Engineer: What is the target?

Analyst: It is UPF0235 protein M899_1125 from Bacteriovorax sp. BSW11_IV, or possibly one domain of it. The site spans several strands and neighbouring loops, mixing aromatic, polar and charged side chains.

Engineer: The target sequence is: MLAGHPEQIISFLTDKNLTIVNPKVEGNSLIMGIDLWAKPGSKKEKIVIGEQGELIVYISERPVEGKANVAITKYVARSLGVSPSSFVLDGGARSKFKRFKLIYTFTDHKNVDYYLEKLKKLFL

The starting minibinder is: QRPRLSNDQAHAYNSILFEVLEAARPRLSEESRRSLREDYQRFRQLGASREGGESGLTREEAEEMMRDILRRHTGLSDEEIERVVRRAARAAQ

Folding the sequences together gives this model.
């Protein structure tokens, strides 16, 4: 069920200065592109929004071949309340500057308000 | 007609532009930083793939936009700007 207004998620993120690329609703999903700057090998893990509109993701995993990408995907997906399969690396696999596709799938339990609550905990 | 960039090619241009603008950003006023971000966002969104995997930009369009953005927001000389454009083009090959 697409309850509520998925544009509220887009508005929340853009109000926080995150660049959202080609957002679209397909069926019960909101799909968008996100730019991400990876900071592997960090002492503390955190997610912040950079001044150019990228997600900056600090992860403790070292930058060894595909390990950082898996760690980034799991950490960000967990923080957003989506499955790892819904935060998909879409470009820049071997670079610190990466492009991801983010998919919010709406159900009775995981609705717009559910995802907004996760975002508020992360970015407020 | 000039072909549009592939998704991976557009990412290469986006990455190089982002990197150079990020290096320039700390020296800018708040007003200039806001303008820089607006320009980068427009470049990023115009370069984004449509259904079918093609960018909204040709190579020539992307490079000219890069030149304009770099001229506006960095202190780079024309020669330095062309080196950045060539670097992006090589990364897109």
């Amino acid at each position: 069920m697409l309850a509520g207004h998925p544009e509220q998620i887009i508005s929340f993120l853009t109000d926080k200065n995150l660049t959202i690329v080609n957002p679209k609703v397909e069926g019960n999903s909101l799909i968008m592109g996100i730019d991400l700057w990876a900071k592997p090998g960090s002492k503390k893990e955190k997610i912040v929004i950079g001044e150019q509109g990228e997600l900056i993701v600090y992860i403790s995993e070292r930058p060894v071949e595909g390990k950082a990408n898996v760690a980034i995907t799991k950490y960000v997906a967990r923080s957003l309340g989506v499955s790892p399969s819904s935060f998909v690396l879409d470009g820049g696999a071997r670079s610190k500057f990466k492009r991801f596709k983010l998919i919010y799938t709406f159900t009775d339990h995981k609705n717009v308000d559910y995802y907004l609550e996760k975002l508020k905990k992360l970015f407020l | 007609q000039r072909p549009r960039l592939s998704n991976d090619q557009a990412h290469a241009y986006n990455s190089i532009l982002f990197e150079v603008l990020e290096a320039a950003r700390p020296r800018l006023s708040e007003e200039s930083r806001r303008s820089l971000r607006e320009d980068y966002q427009r470049f990023r969104q115009l370069g984004a793939s449509r259904e079918g995997g093609e960018s909204g930009l040709t190579r020539e369009e992307a490079e000219e936009m890069m030149r304009d953005i770099l001229r506006r927001h960095t202190g780079l000389s024309d020669e330095e700007i062309e080196r950045v454009v060539r670097r992006a083009a090589r990364a897109a090959q």

How do they meet?

Analyst: The binder's first helix lies against target Trp37, Gln52 and Phe97, while its second helix and the following loop reach target Asn17 to Asn22. All structures and binding effects here come from computation, not measurement.

Engineer: What do p.Leu21Pro and p.Leu36Ile do to the binder?

Analyst: The design is expected to be a much weaker binder. Originally, binder Leu21 grazes target Gln52 and Leu36 rests against it; afterwards there is no reliable placement. Proline may disrupt the first helix, but the two substitutions cannot be judged separately.

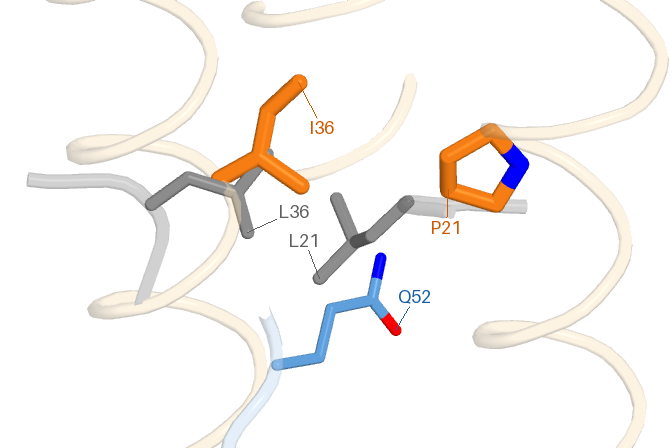
Binder p.Leu21Pro and p.Leu36Ile near target Gln52, with old side chains gray, new ones orange and target residues blue. Each close-up shows one of several predicted models, with close polar atoms joined by dashes; the text goes by what most predictions agree on, which may be fewer bonds.

Engineer: And p.His11Phe?

Analyst: It is expected to help, and this becomes the working design. Binder His11 touches target Gly91, Gly92, Phe97, Lys98 and Arg99, and hydrogen-bonds to the Phe97 backbone. Phenylalanine keeps only the packing on Phe97, Lys98 and Arg99, where a nonpolar ring may suit the aromatic neighbour and the long side-chain stems. Binder Arg33 also gains a salt bridge to target Glu51.

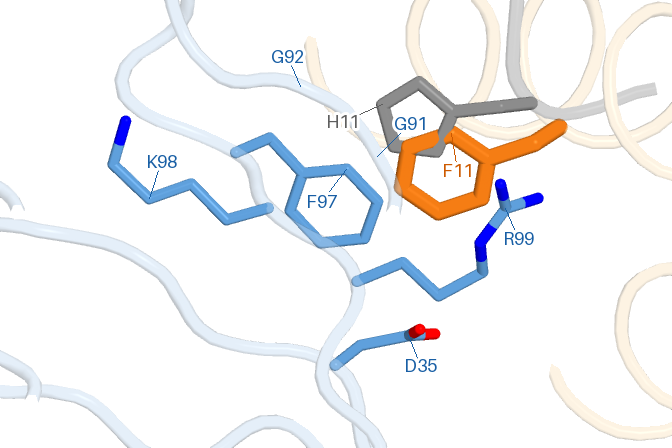
Binder p.His11Phe with target Gly91, Gly92, Phe97, Lys98 and Arg99.

Engineer: How about p.Phe18Leu with p.Gln41Glu?

Analyst: The modelled interaction gets far weaker. Binder Phe18 covers target Trp37, Gln52, Glu54 and Phe97, and leucine no longer reaches Glu54. Binder Glu41 hydrogen-bonds to target Thr19, which glutamine only brushes, but binder Gln45 loses its bond to the target's Ile20 backbone. Removing a ring from between target aromatics could be costly, though neither substitution is isolated.

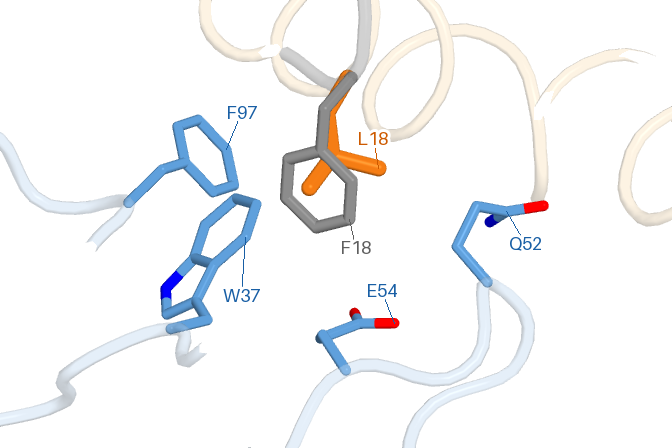
Binder p.Phe18Leu with target Trp37, Gln52, Glu54 and Phe97.

Engineer: What happens with p.Arg25Leu?

Analyst: It is expected to hurt. Binder Arg25, in the first helix, lies against target Glu51 and forms a salt bridge with it. Leucine, shorter and uncharged, hardly reaches Glu51 or Gln52, which probably explains the loss.

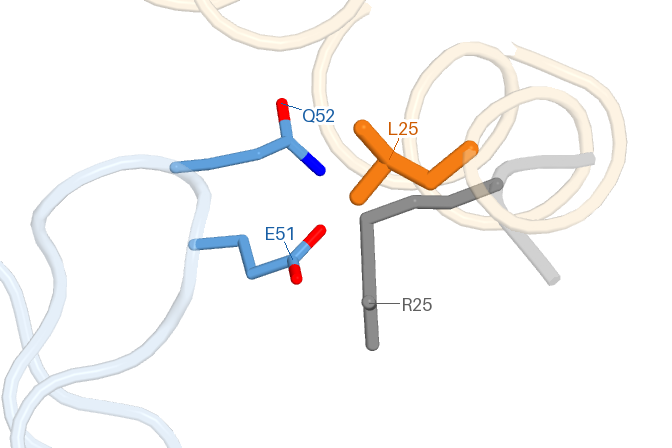
Binder p.Arg25Leu near target Glu51 and Gln52.

Engineer: And p.Asn7Ser, early in that helix?

Analyst: The design is expected to be a stronger binder, so serine joins Phe11 in the working design. Either residue hydrogen-bonds to target Arg99 through its own backbone. Binder Gln41 now packs against target Thr19, but the local contacts do not explain the gain.

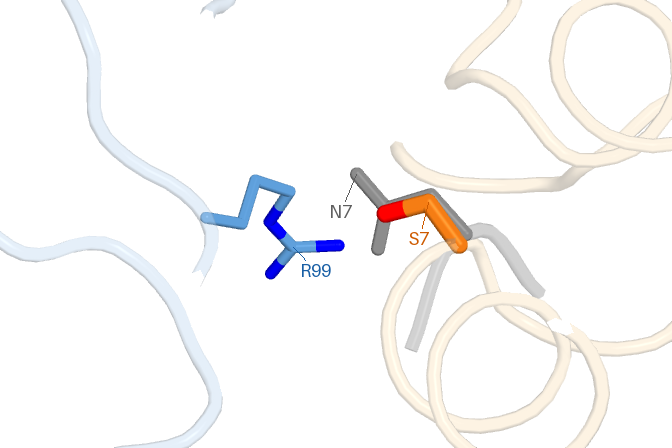
Binder p.Asn7Ser beside target Arg99.

Engineer: What about p.Tyr40Phe, in the second helix?

Analyst: That design is less likely to bind, by the model. Binder Tyr40 skims target Asp35, Gln52 and Phe97; without the hydroxyl, the ring settles against Gln52 and Phe97. However, binder Ser7 and Asp8 lose their links to target Arg99, and binder Arg33 its bridge to target Glu51. Those losses may outweigh the closer packing.

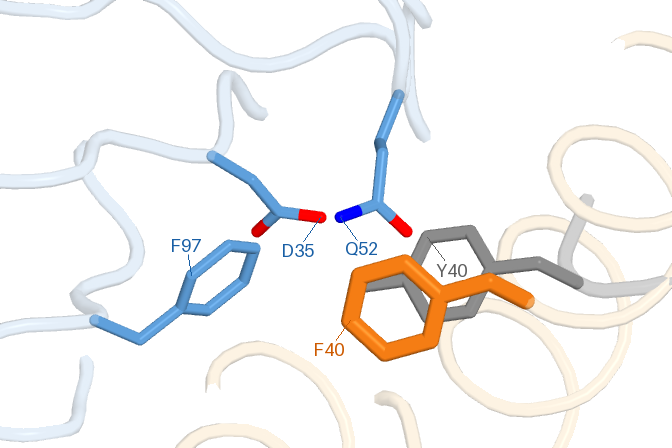
Binder p.Tyr40Phe with target Asp35, Gln52 and Phe97.

Engineer: How does p.Arg25Leu fare now that Ser7 is present?

Analyst: The modelled interaction again gets weaker. The packing and salt bridge with target Glu51 give way to glancing contact, suggesting once more that leucine is a poor partner for this acid.

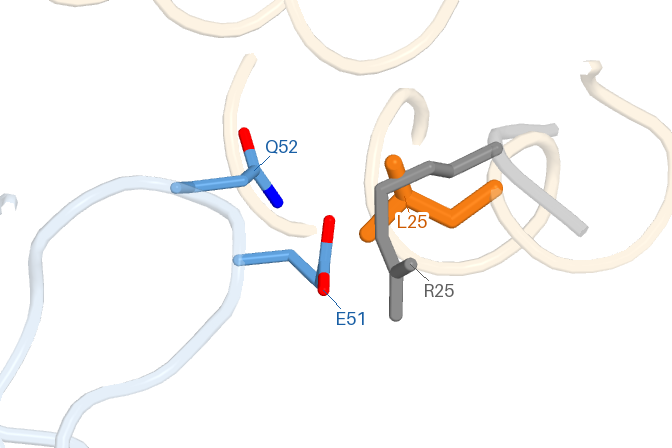
Binder p.Arg25Leu beside target Glu51 and Gln52.

Engineer: What does p.Ala48Val do in the loop?

Analyst: It is expected to hurt. Binder Ala48 lightly touches target Val21 and Asn22. Valine packs against both, but neighbouring binder Ser49 loses its backbone hydrogen bond to Asn22, so the added contact may come at the expense of the loop's fit.

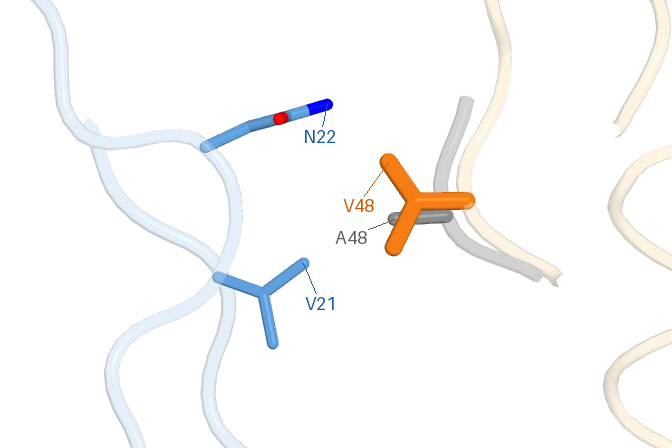
Binder p.Ala48Val with target Val21 and Asn22.

Engineer: And p.Ala48Gly?

Analyst: This design is much less likely to bind, by the model. Glycine retains only a faint touch on target Val21. Binder Gln41 stops packing on target Thr19, although binder Arg37 gains contact with target Asn17. Without a side chain, the loop may be too flexible.

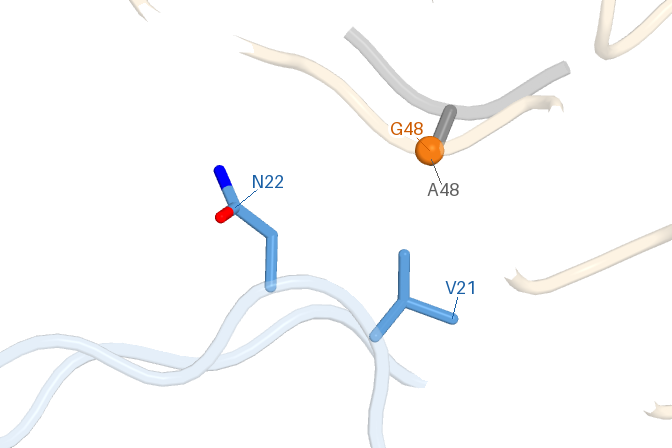
Binder p.Ala48Gly near target Val21 and Asn22.

Engineer: What about p.Ala48Ile?

Analyst: The modelled interaction is essentially unchanged, and alanine stays. Isoleucine packs against target Val21, while binder Ser7 and Glu22 lose hydrogen bonds to target Arg99 and Gln52, respectively. Gains and losses may cancel, but size alone cannot explain why isoleucine is tolerated and valine is not.

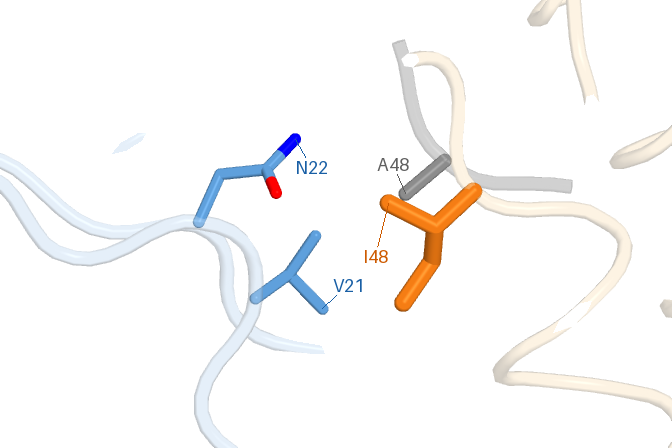
Binder p.Ala48Ile with target Val21 and Asn22.

Engineer: How does p.Gln45Glu turn out?

Analyst: The design is expected to be a weaker binder. Binder Gln45 hydrogen-bonds to the backbone of target Ile20, whereas glutamate makes no lasting contact. A plausible reason is that the amide can donate a hydrogen bond and the carboxylate cannot.

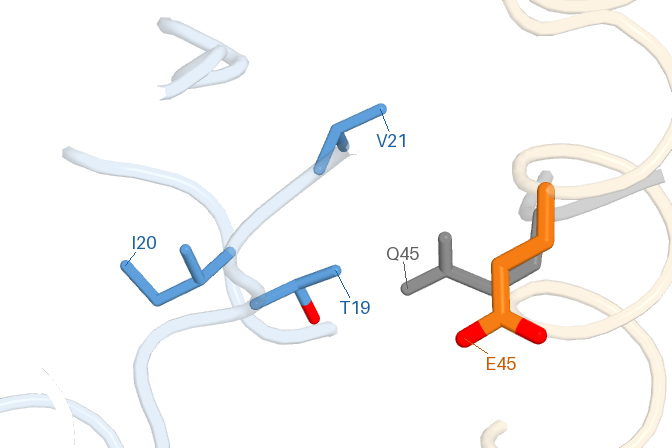
Binder p.Gln45Glu near target Thr19, Ile20 and Val21.

Engineer: And p.Phe11Glu?

Analyst: It is expected to hurt badly. The binder's ring packs against target Phe97, Lys98 and Arg99, but with glutamate the model finds no convincing arrangement. Despite the positive residues nearby, partly burying a charge here may cost too much.

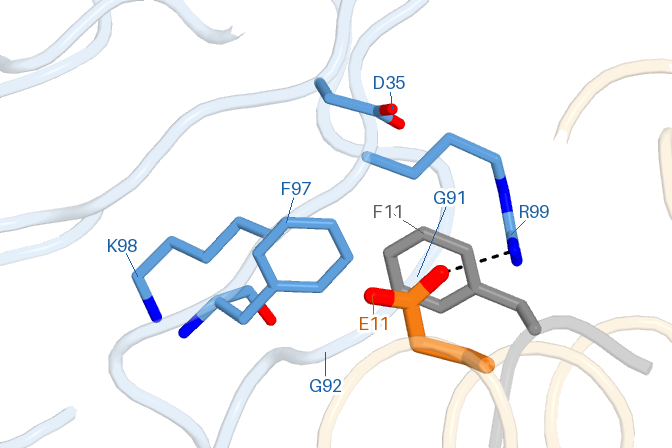
Binder p.Phe11Glu with target Gly91, Gly92, Phe97, Lys98 and Arg99.

Engineer: What about p.Phe11Asn together with p.Tyr40Phe?

Analyst: The modelled interaction gets stronger, and both enter the working design. Binder Asn11 trades the ring's packing for contact with target Gly91 and Gly92 and a hydrogen bond to the Phe97 backbone. Binder Phe40 packs against target Gln52 and Phe97, and binder Asn14 also meets Phe97.

Binder Ser7 and Asp8 leave target Arg99 for the backbones of Asp90 and Gly92, respectively, and binder Arg25 loses its salt bridge. Since p.Tyr40Phe alone is expected to hurt, its effect may depend on position 11, but asparagine is never seen without it.

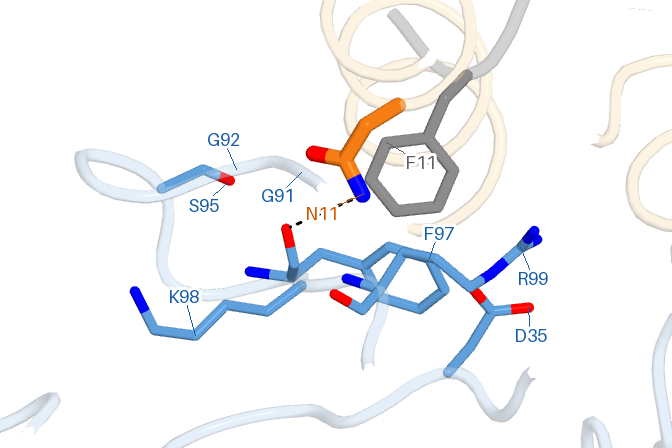
Binder p.Phe11Asn with target Gly91, Gly92, Phe97 and Arg99.

Engineer: What does p.Leu21Tyr do?

Analyst: The design is far less likely to bind, by the model. Where binder Leu21 grazes target Gln52, tyrosine packs against it and hydrogen-bonds to both it and Glu51. Yet further along the helix, binder Ser7, Asn11 and Ser15 lose contacts with target Asp90, Gly91 and Phe97, respectively. The bulky ring may push the helix out of position.

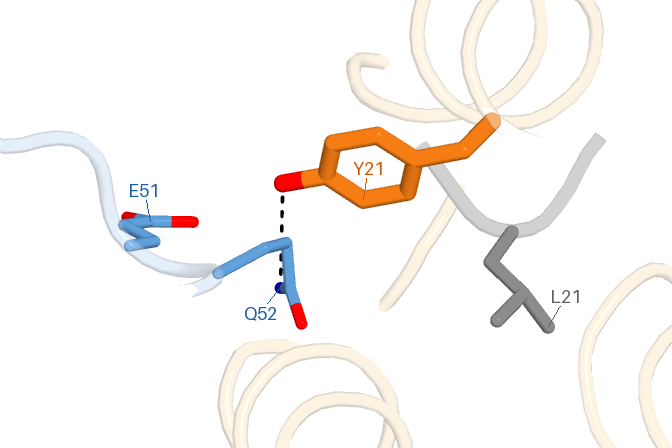
Binder p.Leu21Tyr with target Glu51 and Gln52.

Engineer: And p.Leu21Glu?

Analyst: It is expected to be a much weaker binder, with no dependable placement on the target. Leucine's slight contact with target Gln52 hardly explains that. It may instead support the binder's own helices, and glutamate would also add negative charge near target Glu51.

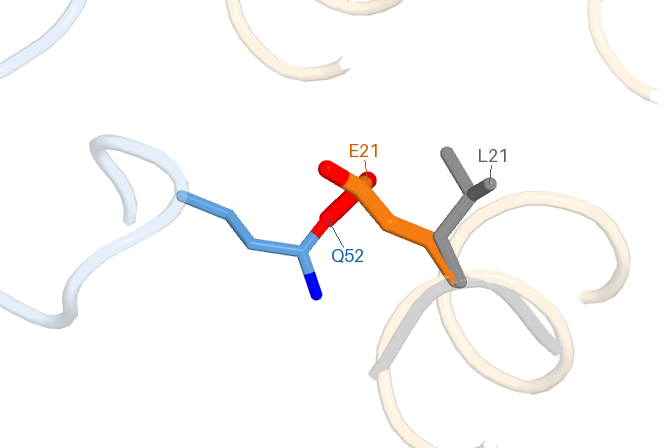
Binder p.Leu21Glu near target Gln52.

Engineer: How about p.Ser7Leu with p.Arg25His?

Analyst: The pair is expected to hurt. Binder Leu7 cannot make serine's side-chain hydrogen bonds, and the bond to the target's Asp90 backbone disappears. Binder His25 packs against target Glu51 as arginine does, while binder Gln41 loses its bond to target Thr19. Either substitution could be responsible.

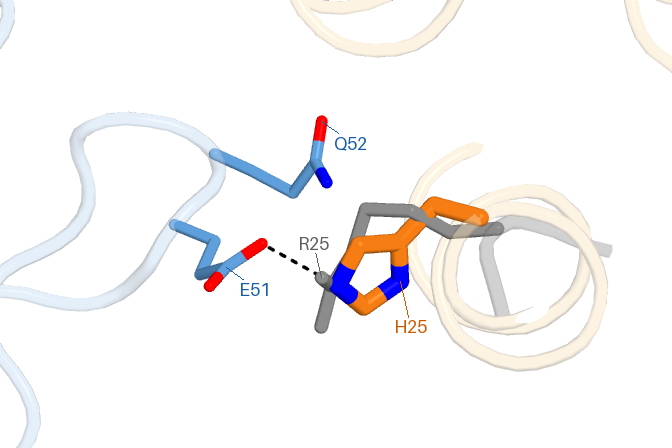
Binder p.Arg25His with target Glu51 and Gln52.

Engineer: What happens with p.Asn14His?

Analyst: The modelled interaction gets much weaker. Histidine keeps binder Asn14's packing on target Phe97 and adds a hydrogen bond to Arg99. However, binder Asn11, Phe40 and Arg44 lose contacts with target Gly91, Gln52 and Thr19, respectively. The larger side chain may crowd the interface and unsettle both helices.

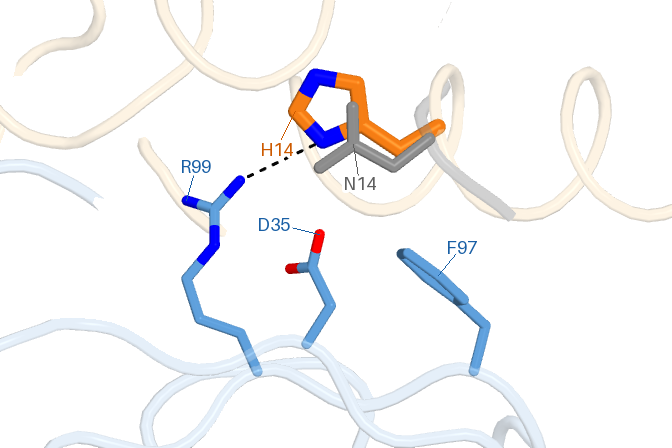
Binder p.Asn14His with target Asp35, Phe97 and Arg99.

Engineer: Which design is best overall?

Analyst: The one carrying p.Asn7Ser, p.His11Asn and p.Tyr40Phe relative to the start. It is expected to be a much stronger binder, and its interface is confidently predicted.

Its sequence is: QRPRLSSDQANAYNSILFEVLEAARPRLSEESRRSLREDFQRFRQLGASREGGESGLTREEAEEMMRDILRRHTGLSDEEIERVVRRAARAAQ

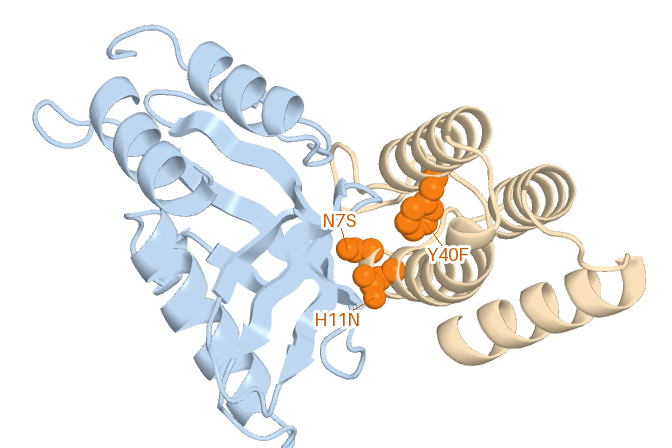
The final complex, with the target pale blue, the binder pale orange and side chains that differ from the start as orange spheres.

Engineer: So what does this target want from a binder?

Analyst: The predictions favor a close-fitting cover over target Phe97 and Gln52: aromatic rings at binder positions 18 and 40, a compact Asn14, and Asn11 as the partner to Phe40. Around it they favor polar groups that reach the target's backbone, with binder Ser7, Asp8 and Gln45 meeting target Asp90, Gly92 and Ile20, respectively. Binder Arg25 lies against target Glu51, and binder Arg44 pairs with target Asp35, although position 44 is never varied.

They also favor keeping binder Leu21 and Ala48, despite their light contacts, with isoleucine tolerated at 48. They argue against glutamate at binder positions 11, 21 and 45, leucine at 25, glycine or valine at 48, and larger rings at 14 or 21, where a new hydrogen bond comes with lost contacts elsewhere.